# Designing a minibinder for V-type sodium ATPase subunit A

The target is catalytic subunit A of a bacterial V-type sodium ATPase.

Target sequence: MTSAFKDKDKGQKMMQLTQEAMSLLEQEAGLAEIVRLVGSDAISPADRMVLQTSKSIREDYLHQNAFHEVDTYASMEKQYEMLNNILYFHQKGLDAIQNGADTENIFKLTVRNDIAQSKFVPEEQIDKIIGIRNTINEQFKAQFTGAQNA

Starting binder sequence: MREEILRFIERFIPYFPEDQRDEVIEIFEEILEEIFEEDPEYLEQALYYANYYADRLGERRAELIIALFALQLGGYGDNFPPFGDIFRRFFRRR

Structure prediction before any mutation:
């Protein structure tokens, strides 16, 4: 169907996601130093989003517990979808901040709990993980659409 | 390319418990055997970015770098071996 998925498309998509995750972790290291030396008031709302997403990458994705996926193709699908949701939320958060949203209201969105609990979702229910992107869209639209009138 | 990837992994071996170091290397040798016949350009790109971010994040973040690198390699193939079990061995310290 799509040529991007037929050849090495899973690898290319995973490479793109891991590059984005590594870039955020690098940005976090620099921001953590600024916060340590000058205080958290020195960083912008977008910087706060980077810190929160980097924390999510570490805690909600990389620090998976005893329910790690076993040696099946579905295991890589779940890993891909979990990371994709974290980064998708990040981008939606940045878009909302650009349109005036308060980061505190972004961090209160309940879909963040769905993302954090994804590591506990069984492989057979991967559609629940995929569906989180729709919930992200719905919650950002419901909470922040009026901020985009400019 | 295999030798370059293994050399990259060995850069981080000292940051793993001594009794796990040979196993870490053997796991990546198995991964590379599974994807050896695939796309050398993909492997070159994966290694380039792994080195780029390793230089910036430092070896103290070895578990993060190795986990993300293994995910890059595992995302390439459809029949990748027990990928999640590999991560469990490296990152189940708690």
């Amino acid at each position: 169907m799509t040529s991007a998925f037929k050849d090495k498309d899973k690898g290319q998509k995973m490479m793109q996601l891991t590059q984005e995750a590594m870039s955020l972790l690098e940005q976090e290291a620099g921001l953590a130093e600024i916060v340590r030396l000058v205080g958290s008031d020195a960083i912008s709302p977008a910087d706060r989003m980077v810190l929160q997403t980097s924390k999510s990458i570490r805690e909600d994705y990389l620090h998976q517990n005893a329910f790690h996926e076993v040696d099946t193709y579905a295991s890589m699908e779940k890993q891909y979808e979990m990371l994709n949701n974290i980064l998708y939320f990040h981008q939606k958060g940045l878009d909302a901040i650009q349109n005036g949203a308060d980061t505190e209201n972004i961090f209160k969105l309940t879909v963040r709990n769905d993302i954090a609990q994804s590591k506990f979702v069984p492989e057979e229910q991967i559609d629940k993980i995929i569906g989180i992107r729709n919930t992200i869209n719905e919650q950002f639209k419901a909470q922040f659409t009026g901020a985009q009138n400019a | 390319m295999r030798e370059e990837i293994l050399r990259f992994i060995e850069r981080f071996i000292p940051y793993f418990p001594e009794d796990q170091r040979d196993e870490v290397i053997e796991i990546f040798e198995e991964i590379l055997e599974e994807i050896f016949e695939e796309d050398p350009e993909y492997l070159e790109q994966a290694l380039y970015y792994a080195n780029y971010y390793a230089d910036r994040l430092g070896e103290r973040r070895a578990e993060l770098i190795i986990a993300l690198f293994a995910l890059q390699l595992g995302g390439y193939g459809d029949n990748f071996p027990p990928f999640g079990d590999i991560f469990r061995r490296f990152f189940r310290r708690r």

All structures and effects described here are model predictions, untested by experiment.

## Helices 3 and 5 and the adjoining loops

According to the prediction, editing binder Tyr53 to Met makes the starting design much worse at holding the target. The tyrosine, on helix 3, lies against target Met22 and Ser23, whereas the mutant cannot be placed reliably. A flexible methionine probably cannot replace the broad, rigid ring.

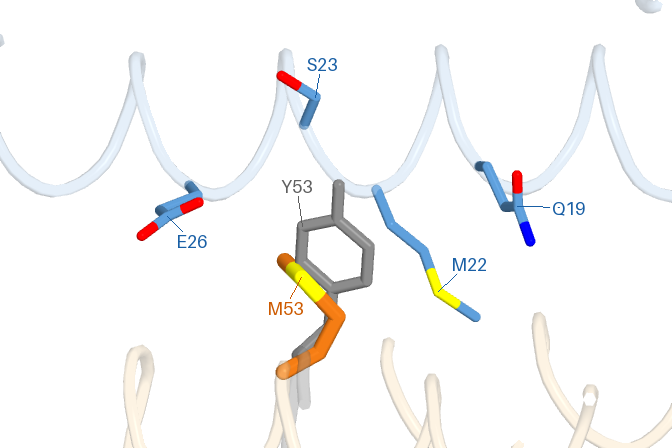
Tyr53 to Met near target Gln19, Met22, Ser23 and Glu26, with the old side chain gray, the new one orange and target residues blue. The close-ups each come from a single predicted structure, whose polar contacts are dashed; only those that persist from model to model count as bonds in the text.

Relative to the current lead, still the starting design, combining Tyr42 to Gln, Leu57 to Ile and Asp78 to Ser gives a far poorer predicted binder. On helix 3, Tyr42 hydrogen-bonds to the backbone of target Gly11 and covers Gln12 and Met15, while Leu57 meets target Leu25 and Glu26. Binder Asp78, in a loop, has no lasting contact. The mutant's position is uncertain, and no edit can be singled out.

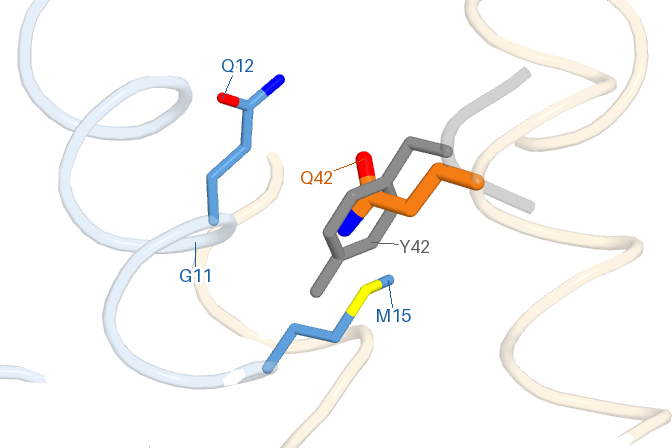
Tyr42 to Gln beside target Gly11, Gln12 and Met15.

Arg88 to Ser has essentially no computed effect on binding. This helix 5 arginine only grazes target His68, so serine has little to replace. A contact between binder Leu64 and target Leu62 also disappears, and the lead is unchanged.

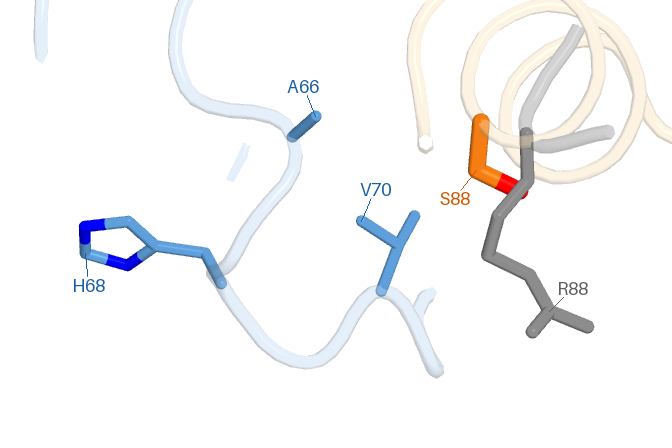
Arg88 to Ser near target Ala66, His68 and Val70.

Taken alone, the Tyr42 to Lys mutant is predicted to bind much less tightly than the current lead. No dependable binding mode emerges. Lysine, like glutamine, lacks the ring that covers target Gly11 and Met15 while positioning a hydrogen bond, which may explain why both mutants suffer.

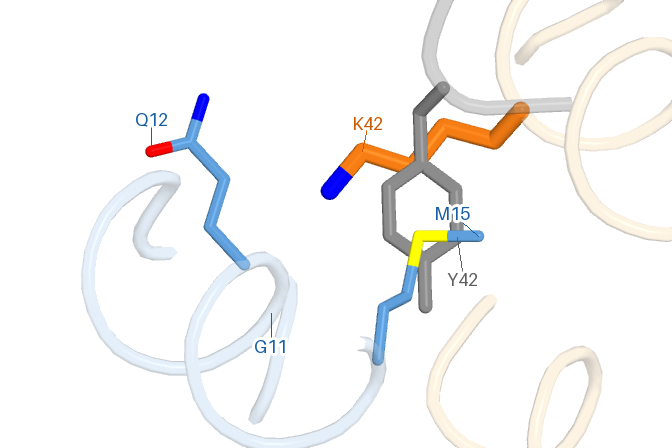
Tyr42 to Lys beside target Gly11, Gln12 and Met15.

Against the target, the form with Gln45 to Ile, Asp78 to Phe and Gly84 to Asn performs far worse in the model than the current lead. Of the original residues, only Gln45 on helix 3 makes steady contact, with target Met15. The mutant has no trustworthy placement, and the cause could be this contact or a disturbance of the binder's fold.

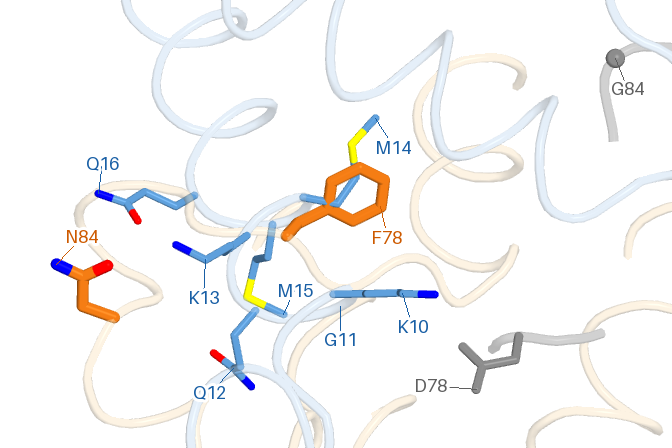
Asp78 to Phe and Gly84 to Asn, laid onto the earlier design's pose, with target residues Lys10 through Gln16.

The prediction is that Pro81 to Ala leaves the binder about as good at holding the target. The helix 5 proline has no steady partner, and alanine just brushes target Thr72. The binder shifts and its Phe83 leaves target Met76, suggesting that this contact is dispensable. The edit is not kept.

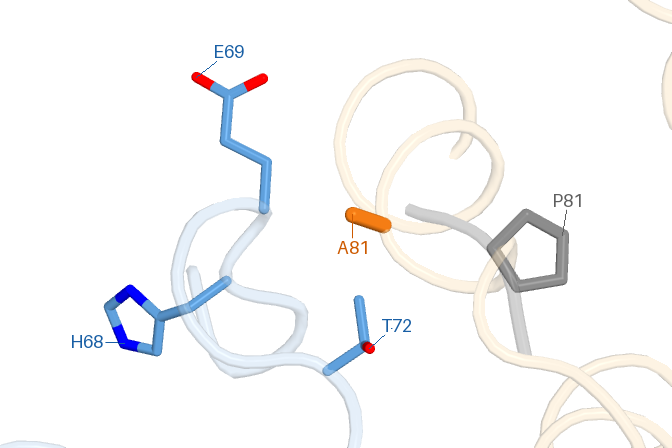
Pro81 to Ala near target His68, Glu69 and Thr72, with the old binder laid onto the new pose.

Compared with the current lead, Asp39 to Glu, Tyr53 to Ser and Arg56 to Ala together yield a much poorer binder in the model. Originally, loop residue Asp39 forms a salt bridge with target Lys8, and Arg56 on helix 3 forms another with target Glu26. The mutant cannot be positioned with confidence. Removing both the arginine's charge and the Tyr53 ring is a plausible cause, though their shares are unknown.

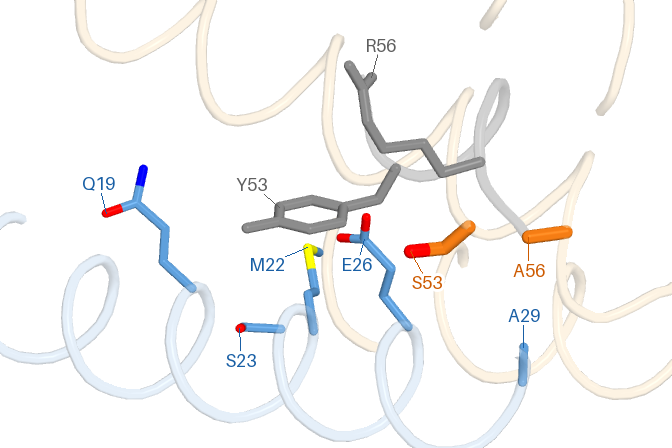
Tyr53 to Ser and Arg56 to Ala near target Met22, Ser23 and Glu26.

For Ala46 to Tyr, the computed effect on binding is unfavorable. The helix 3 alanine sits just within reach of target Met15, and the mutant finds no convincing fit. There may be too little room for a large side chain.

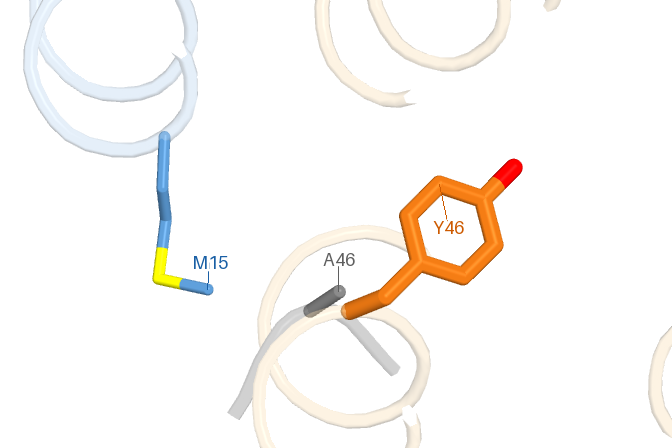
Ala46 to Tyr beside target Met15, with the mutant laid onto the earlier design's pose.

## Helix 4 and the surface around target Leu62

On its own, Phe69 to Met is expected to bind less tightly than the current lead. The helix 4 phenylalanine scarcely reaches target Met22, yet the mutant's placement becomes uncertain. Target contacts do not explain this; the ring may support the binder's own core.

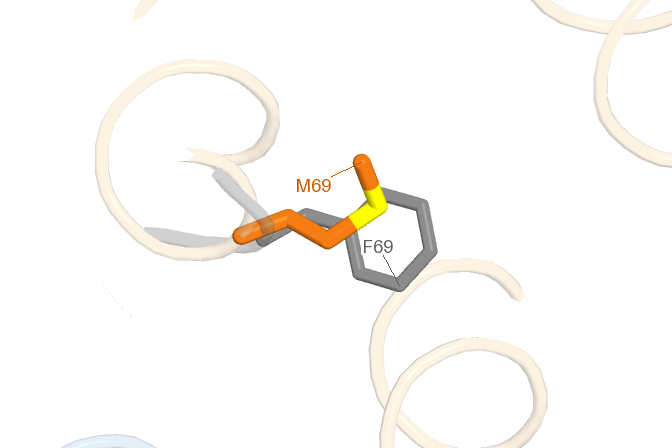
Binder Phe69 to Met, with no target residue close enough to be drawn.

In the model, the Ala67 to Arg form performs far better against the target and becomes the current lead. Both side chains only skim target Leu62, but the binder settles differently. Its Tyr53 gains contact with target Glu26, Arg61 with target Ala29, and Ile65 with target Met22, while its Leu71 and Phe83 leave target Met14 and Met76. The benefit seems to come from this repositioning, although the contacts do not show why arginine causes it.

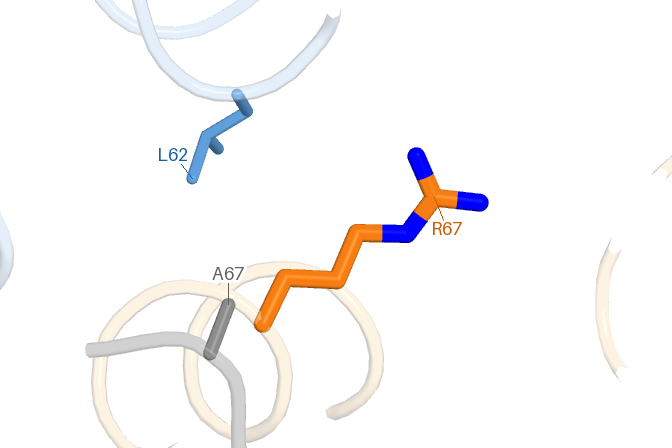
Ala67 to Arg beside target Leu62.

Leu64 to Asp is predicted to make the binder better at holding the target, and is carried forward with Arg67. The helix 4 leucine rests against target Leu25 and Arg58. Aspartate gives up Leu25, touches Leu62 and forms a salt bridge with Arg58. Pairing that positive charge apparently outweighs the lost hydrophobic contact.

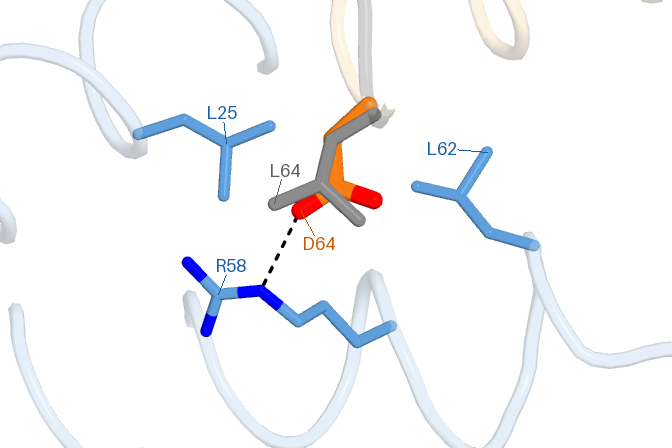
Leu64 to Asp among target Leu25, Arg58 and Leu62.

## The helix 3 face and the helix 5 edge

Relative to the current lead, Ile25 to Arg, Tyr49 to Met and Pro81 to Glu make a better predicted binder, and all are kept. Binder positions 25, on helix 2, and 81 have no steady target contact before or after. On helix 3, Tyr49 touches target Met15 and Gln19, while methionine also reaches Thr18 and Met22. Binder Tyr53 trades its hydrogen bond to target Gln19 for packing, and binder Leu71 gains target Gln79. Methionine's flexible fit is an attractive explanation, but it is not tested alone.

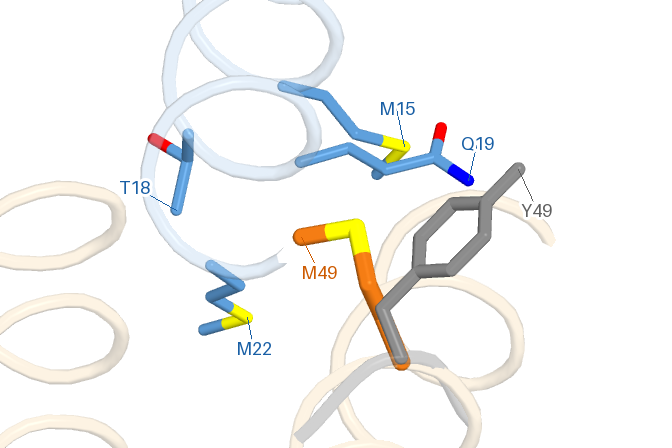
Tyr49 to Met against target Met15, Thr18, Gln19 and Met22.

The combined effect of Ala46 to Met, Gly84 to Arg and Phe87 to Ala on predicted binding is strongly unfavorable. Met46 still only grazes target Met15, Arg84 reaches target Tyr73, and position 87 stays clear of the target. The binder shifts, gaining some helix 4 contacts, but its Tyr42 loses the hydrogen bond and packing with target Gly11, and its Tyr53 leaves target Glu26. The new contacts apparently cannot compensate for loosening helix 3.

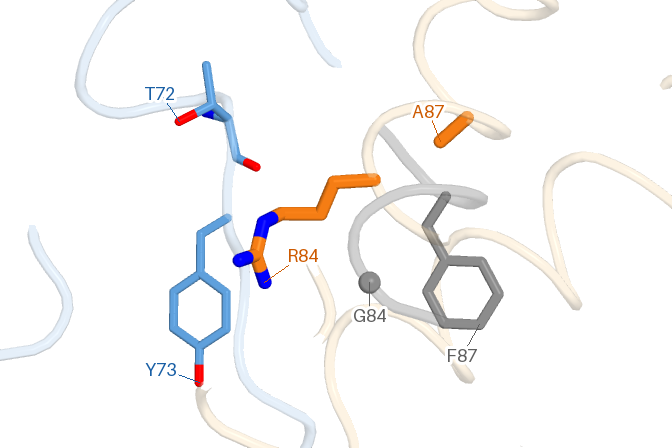
Gly84 to Arg and Phe87 to Ala near target Thr72 and Tyr73.

By itself, the Glu81 to Lys mutant is expected to bind about as tightly as the current lead, which is retained. Neither side chain holds on to the target, though binder Leu71 loses target Gln79. Tolerance of charge reversal suggests that position 81 contributes little.

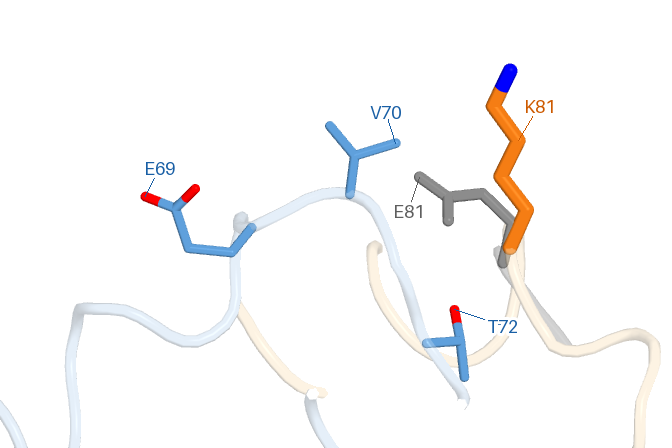
Glu81 to Lys near target Glu69, Val70 and Thr72.

The form with Gln45 to Phe, Met49 to Ala and Gly77 to Asn is computed to perform far worse than the current lead. It cannot be reliably seated on the target. Alanine is too short to span target Met15 to Met22 as Met49 does. However, the edits also replace Gln45, another partner of Met15, and a loop glycine close to target Met1, so the cause remains open.

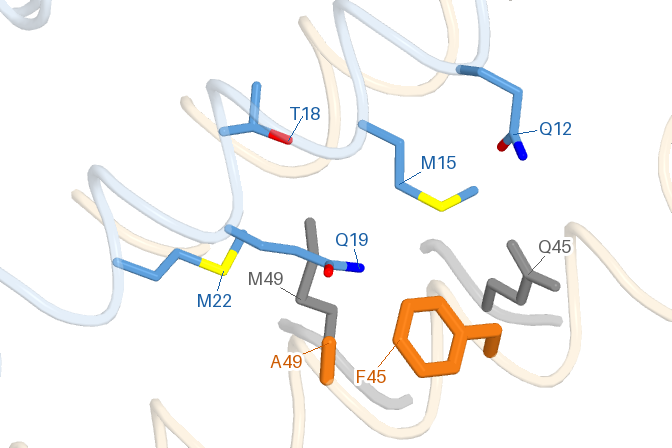
Met49 to Ala and Gln45 to Phe near target Met15, Thr18, Gln19 and Met22.

## Helix 4 beside target Tyr61

According to the model, Leu71 to Asn makes the binder neither better nor worse at holding the target. Leucine touches target Tyr61, Leu62 and Gln79; asparagine keeps only Tyr61, while binder Arg88 gains target Gln64. The site seems to tolerate a polar side chain, but the lead keeps leucine.

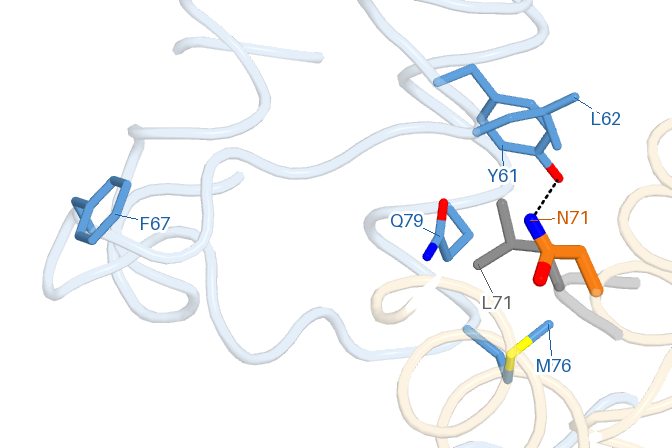
Leu71 to Asn near target Tyr61, Leu62 and Gln79.

Set against the current lead, Leu68 to Ile produces a far poorer predicted binder. Leucine nestles among target Ala21, Met22, Tyr61 and Leu62. Isoleucine keeps Met22 and Leu62 and gains Thr18, but loses Ala21 and Tyr61. Elsewhere, binder Gln72 gains a hydrogen bond to target Thr18, and binder Tyr53 leaves target Gln19. Branching nearer the backbone probably fits this hydrophobic site poorly.

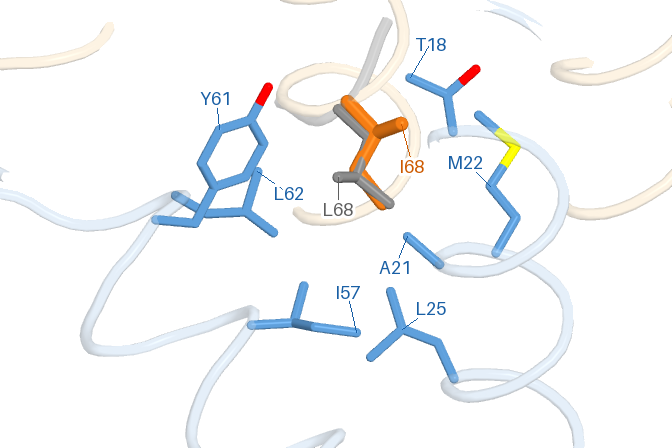
Leu68 to Ile among target Thr18, Ala21, Met22, Tyr61 and Leu62.

## What the target wants from a binder

The best design carries Ile25 to Arg, Tyr49 to Met, Leu64 to Asp, Ala67 to Arg and Pro81 to Glu. Its predicted binding is far better than the starting design's, and its interface is modelled with confidence.

Final binder sequence: MREEILRFIERFIPYFPEDQRDEVREIFEEILEEIFEEDPEYLEQALYMANYYADRLGERRAEDIIRLFALQLGGYGDNFEPFGDIFRRFFRRR

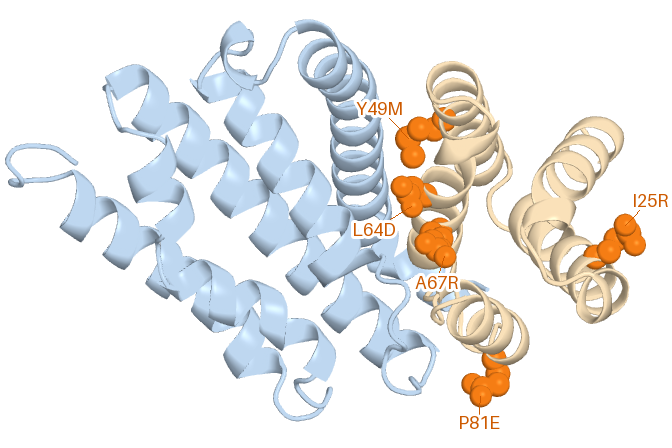
The final complex, with the target pale blue, the binder pale orange and side chains that differ from the start as orange spheres.

The predictions favor an interface carried by binder helices 3 and 4. On helix 3, they favor tyrosine at 42 for target Gly11 and Met15, and at 53 for target Met22 and Ser23. Methionine at 49, Gln45, Leu57 and the Arg56 salt bridge to target Glu26 complete this face, though none is tested alone.

On helix 4, they favor leucine at 68 against target Ala21, Met22, Tyr61 and Leu62, aspartate at 64 opposite target Arg58, and arginine at 67, whose benefit appears indirect. Binder positions 71, 81 and 88 tolerate the substitutions tried.

The predictions argue against removing the rings at binder positions 42, 53 and 69, placing a bulky residue at 46, or treating isoleucine as interchangeable with leucine at 68.